User: What is the target here, and which part of it does the binder face?
Target sequence: MTDDREWLERMWSLHAGKVYAYAARRIGRAAAEDVVADTFVVAWRNRRRRPARELPWLYGVARRVVADRRRGEDRRRRLLDRIAAEPGGHDSPSEAAYAALEALGRLAPGDSEALMLTAWEGLTPTEAAAALGVTSASFRMRLSRARRRLLAEMSSGDEVS
Starting nanobody: QVQLQESGGGLEQAGDSLRLSCAASGLTFSIYAFGWFRQAPGKEREFVAYISAFGGRTYYTNSVKGRFTISRDNAKNTVYLQMNSLKPEDTAVYYCARYFLPGRSLGPESADYWGQGTQVTVSS

Expert: The target is the bacterial RNA polymerase subunit sigma-24; sigma factors guide the polymerase to promoters. The site is a helical surface where greasy and aromatic residues (L8, W12, A16, Y20) lie among acids (E9, E33, D34) and the basic R5. The binder is a nanobody, numbered here sequentially along the chain. Its CDR2 lies along E33, with F54 against W12, A16, Y20 and V36, and R57 paired with D34. In CDR3, F100 and L101 meet R5, W44 and L8. All structures and binding outcomes here are computer predictions; nothing has been measured.

User: The first step is A53P/P102N. In the baseline, the binder's A53 rests on the target's W12, and P102 on L8, V41 and W44. Does this double mutation render the binder less effective at binding the target?

Expert: No, it is predicted to be more effective, so both mutations enter the baseline. P53 now makes only slight contact with W12 and E33, while N102 sits against A37. Elsewhere, I31 reaches L8, L101 reaches V41 and S30 hydrogen-bonds to W12, but R104 loses its salt bridges with D34 and D38. The added greasy contacts may outweigh that loss, though neither mutation can be credited alone.

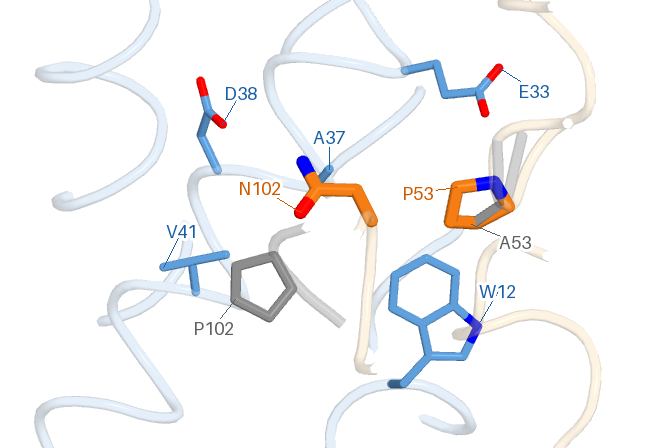
A53P and P102N near target residues W12, E33, A37, D38 and V41, with the old side chains gray, the new ones orange and the target's residues blue. Dashes in these pictures mark polar contacts in a single prediction; the text goes by what most predictions agree on, which may be fewer bonds.

User: Next is S30Y/I31R in CDR1. S30 hydrogen-bonds to the target's W12, and I31 touches L8 and W12. Does it bring about stronger binding than that of the baseline?

Expert: No, binding is predicted to weaken by a wide margin, and the baseline stays. Y30 finds no lasting partner. R31 stays on W12, with a backbone hydrogen bond there, but loses L8. The pose shifts, and F54 comes away from W12. A likely factor is that charged arginine replaces greasy isoleucine poorly beside L8.

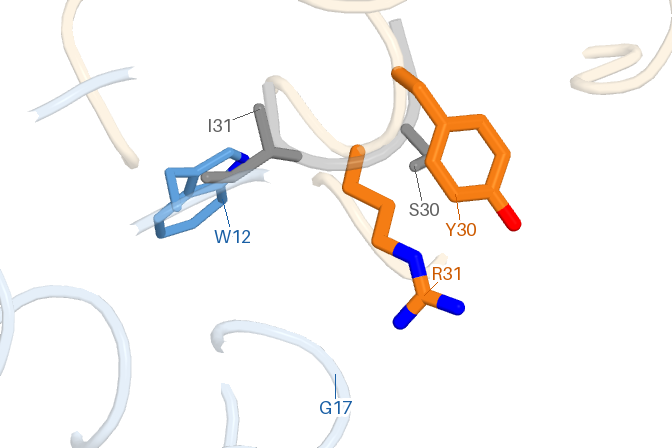
S30Y and I31R, with target residues W12 and G17.

User: What about T28R/F54T? T28 hydrogen-bonds to the target's E9; F54 lies against W12, Y20, E33 and V36, and its backbone hydrogen-bonds to E33. What is your best estimate: does this strengthen, weaken or preserve binding?

Expert: It weakens binding, by this estimate, and severely; the baseline is unchanged. The model no longer settles on a reliable placement, so no new contacts can be read. Threonine is far smaller than phenylalanine and has no ring, which probably leaves the W12 and Y20 surface poorly covered. An arginine that might have suited E9 does not rescue the pair.

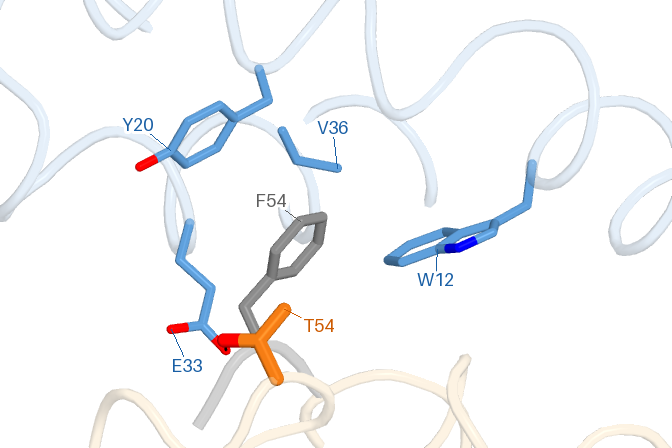
F54T, with target residues W12, Y20, E33 and V36.

User: The next step is G56P/R57P. G56 makes a backbone hydrogen bond to the target's E33, while R57 forms a salt bridge with D34 and sits near the like-charged R69. Does this render the binder less effective?

Expert: Yes, much less effective, according to the prediction, so neither proline is kept. Again the placement is too uncertain to give new contacts. One plausible cause is charge: proline cannot replace arginine's salt bridge to D34. The separate effect of G56P is unknown.

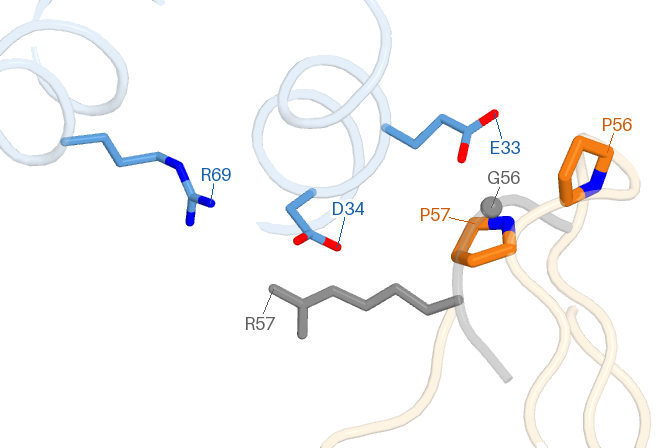
G56P and R57P, with target residues E33, D34 and R69.

User: Now F100L/D112S in CDR3. F100 touches the target's R5 and W44, and D112 has a salt bridge with R5. Does the pair bring about stronger binding than the baseline?

Expert: No, the prediction is weaker binding, and the baseline stands. Neither L100 nor S112 holds a steady contact with the target. The pose also shifts, costing T28 its contact with E9 and I31 its contact with L8. Leucine lacks the aromatic ring and serine lacks the charge, so either change could contribute.

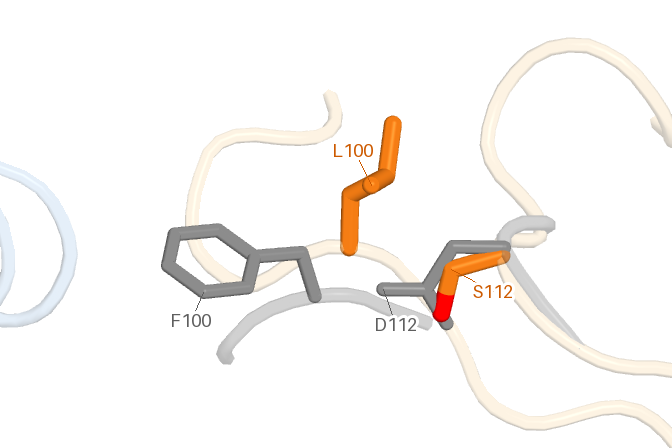
F100L and D112S, with no target residue close enough to be drawn.

User: Suppose D112S is paired with G55N instead. G55 has only a backbone hydrogen bond to the target's E33, and D112 still pairs with R5. Would you estimate stronger, weaker or preserved binding?

Expert: Stronger, by this estimate, and G55N/D112S joins the baseline. N55 keeps the backbone bond to E33, and its side chain adds hydrogen bonds to Y20 and to the backbone of R29. S112 has only a faint contact with R5. I31 and Y32 now both engage W12, although T28 loses E9. Asparagine's polar side chain, absent in glycine, is a likely help. D112S is at least compatible with a gain, though its own effect is not isolated.

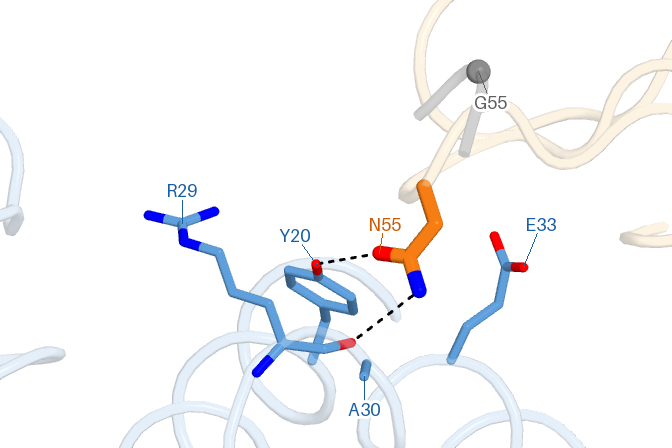
G55N, with target residues Y20, R29, A30 and E33.

User: From this new baseline, take F100Q/N102V. F100 now rests on the target's R5 and L8, and N102 on W12. Does the change make the binder less effective?

Expert: Yes, far less effective in the prediction, so the baseline keeps F100 and N102. No dependable pose emerges. Polar glutamine is probably a poor substitute for an aromatic ring beside L8. Whether valine at 102 also hurts cannot be separated.

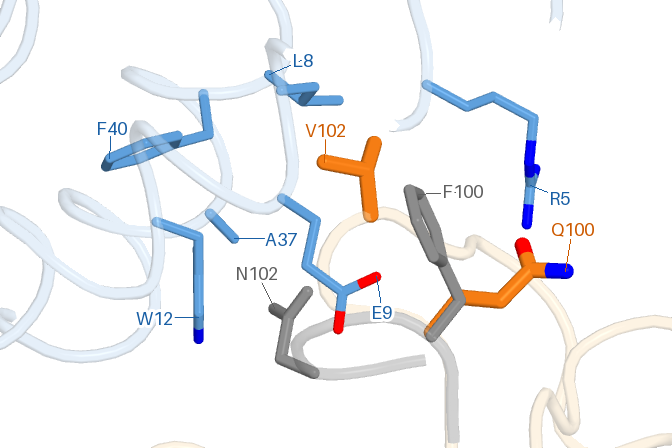
F100Q and N102V, with target residues R5, L8, E9, W12, A37 and F40.

User: And N55L/R57S? N55 bonds to the target's Y20, R29 and E33; R57 forms salt bridges with E33 and D34 and hydrogen-bonds to the backbone of A30. Does binding become stronger than the baseline's?

Expert: No, binding is expected to weaken greatly, and both mutations are dropped. The modelled pose is different: L55 meets R5 and L8, and S57 hydrogen-bonds to E9. Leucine's side chain cannot hydrogen-bond and serine carries no charge, so the polar hold on E33 and D34 is probably lost.

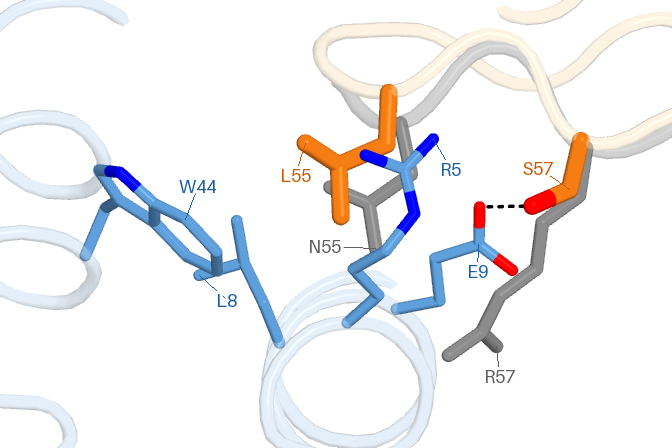
N55L and R57S, with target residues R5, L8, E9 and W44.

User: Next comes F54S/L101F. F54 covers the target's W12, A16, G17, Y20 and E33, and L101 touches L8, E9 and W12. Does this strengthen, weaken or preserve binding, at your best estimate?

Expert: It weakens binding, by this estimate, and by a large amount, so the baseline holds. The model gives no trustworthy position for either new residue. Serine is small and polar where phenylalanine filled a greasy, aromatic surface, which may explain much of it. The part played by L101F is unclear.

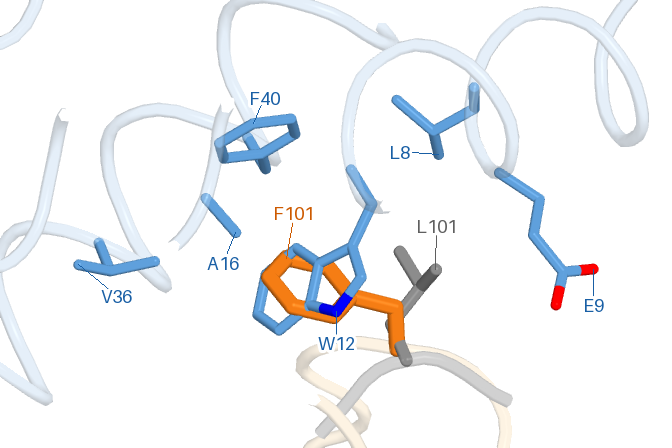
L101F, with target residues L8, E9, W12, A16, V36 and F40.

User: Methionine is greasier than serine. With F54M/R57G, F54 again gives up its W12 and Y20 contacts, and R57 its salt bridges to the target's E33 and D34. Is the binder less effective?

Expert: Yes, it is predicted to be much less effective, and the baseline does not change. The placement is unreliable once more. Methionine has no aromatic ring and glycine has no charge, so both losses are plausible causes.

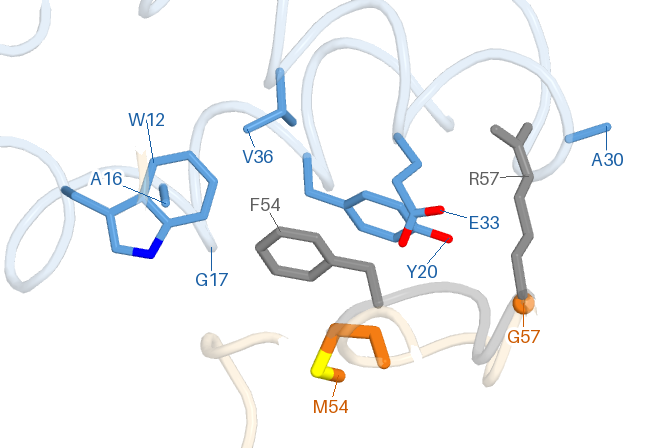
F54M and R57G, with target residues W12, A16, G17, Y20, A30, E33 and V36.

User: Consider S52L/F100L. S52 hydrogen-bonds to the target's E33, and F100 rests on R5 and L8. Does this give stronger binding than the baseline?

Expert: No, much weaker binding is predicted, and neither leucine is kept. L52 lands against E9 and W12 in a different pose, while L100 has no steady partner. Leucine at 52 cannot replace serine's hydrogen bond, a probable part of the loss.

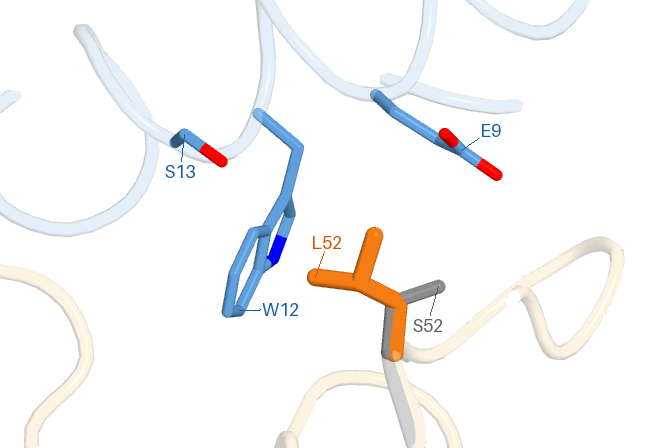
S52L, with target residues E9, W12 and S13.

User: P53 only grazes the target's E33, so there seems little to lose there. What is your estimate for P53F/F100L, where F100 gives up R5 and L8: stronger, weaker or preserved?

Expert: Weaker, by this estimate, and markedly so; P53 and F100 remain in the baseline. No reliable pose is found. P53's slight contact does not explain so large a drop, and F100L is again only one half of the change.

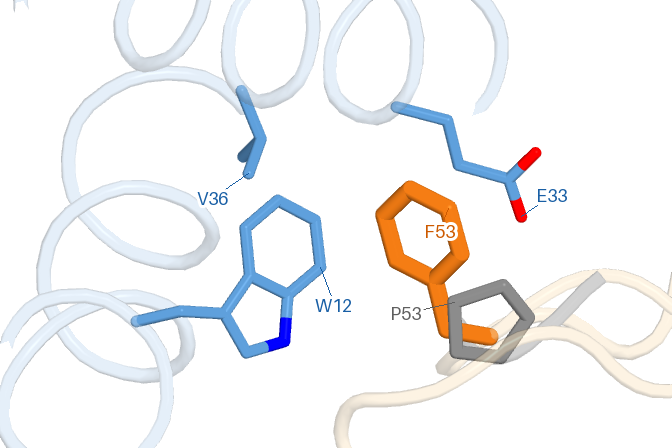
P53F, with target residues W12, E33 and V36.

User: F100L/L101F moves the ring one position along. F100 touches the target's R5 and L8; L101 touches L8, E9 and W12. Does that render the binder less effective?

Expert: Yes, less effective, by the prediction, so the baseline stays. L100 makes only light contact with R5, E9 and W12, while F101 rests on L8 and W12. R104 gains a salt bridge with D38, but Y32 loses its hydrogen bond to E9. Moving the aromatic group evidently does not restore the original arrangement in the model.

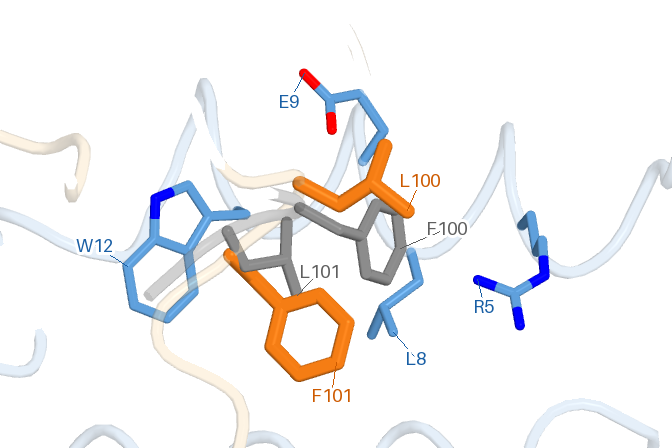
F100L and L101F, with target residues R5, L8, E9 and W12.

User: Now I31R/L101V. I31 sits on the target's W12 and S13 with a backbone hydrogen bond to W12, and L101 touches L8, E9 and W12. Does it bring about stronger binding?

Expert: No, binding is predicted to weaken severely, and the baseline is retained. The pose cannot be trusted. Arginine adds charge where isoleucine was greasy, and valine is smaller than leucine; either could cost contact with W12.

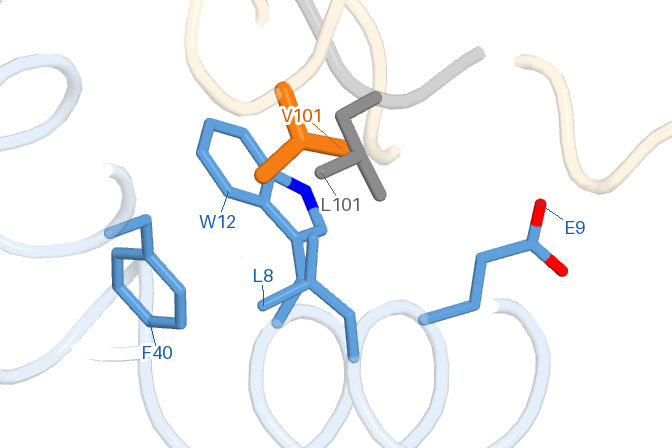
L101V, with target residues L8, E9, W12 and F40.

User: N55G/L101F restores the earlier glycine. N55 bonds to the target's Y20, R29 and E33, and L101 rests on L8, E9 and W12. Would this strengthen, weaken or preserve binding?

Expert: It weakens binding, by this estimate, and heavily, so N55 and L101 stay. No firm pose results. Glycine has no side chain to bond with Y20 or R29, a likely part of the loss, but L101F came with it.

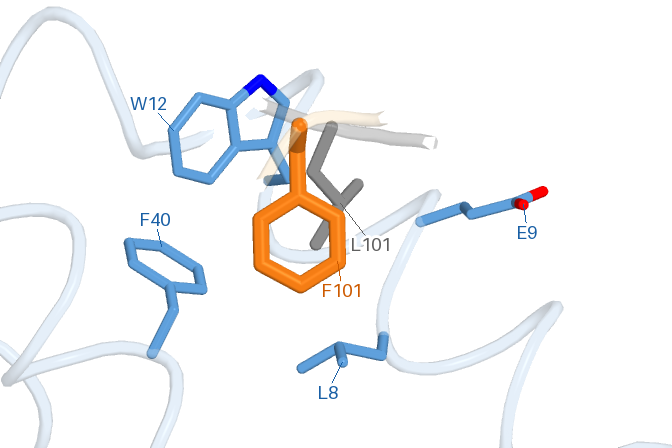
L101F, with target residues L8, E9, W12 and F40.

User: And P53F/L101R? P53 only grazes the target's E33, while L101 lies against L8, E9 and W12. Is the binder less effective?

Expert: Yes, far less effective, as predicted, and the baseline is unchanged. The placement is again unreliable. Arginine could in principle attract E9, but it brings charge to a spot where leucine met L8 and W12, and R5 is nearby.

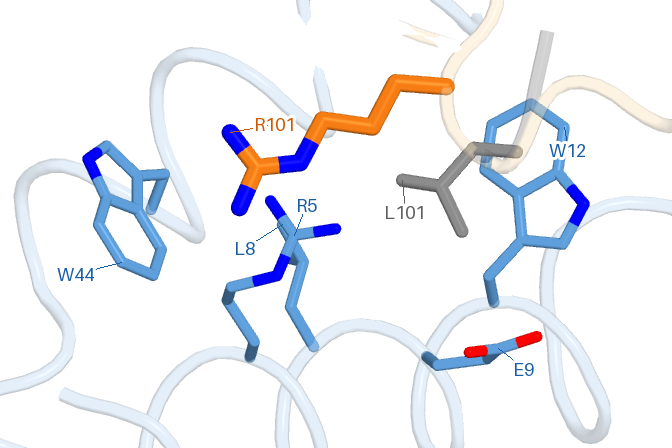
L101R, with target residues R5, L8, E9, W12 and W44.

User: Which design is the overall best, then?

Expert: The baseline from the G55N/D112S step, which also carries A53P/P102N. It is predicted to bind far better than the start, with moderate confidence in its interface.
Best design: QVQLQESGGGLEQAGDSLRLSCAASGLTFSIYAFGWFRQAPGKEREFVAYISPFNGRTYYTNSVKGRFTISRDNAKNTVYLQMNSLKPEDTAVYYCARYFLNGRSLGPESASYWGQGTQVTVSS

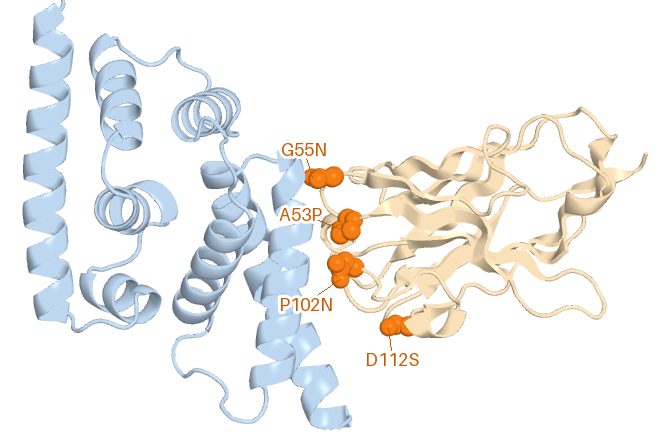
The whole final complex, with the target pale blue, the binder pale orange and the side chains that differ from the start as orange spheres.

User: What does this target want from a binder?

Expert: The predictions favor an aromatic residue at 54, over W12, A16 and Y20: threonine, serine and methionine all came with large losses, though always beside a second mutation. They favor arginine at 57, facing the acids E33 and D34, since proline, serine and glycine fared badly in pairs. Asparagine at 55 looks useful for reaching Y20 and R29, and serine at 52 for bonding to E33.

Around L8 and W12, they favor keeping isoleucine at 31, phenylalanine at 100 and leucine at 101. Arginine at 31 or 101 is best avoided, and greasy swaps are not safe either: F100L, L101F and L101V appear only in losing pairs, so their separate costs remain unknown. Proline at 53 touches little, yet phenylalanine there never helped. P102N and D112S belong to the best design, but neither has been shown to help by itself.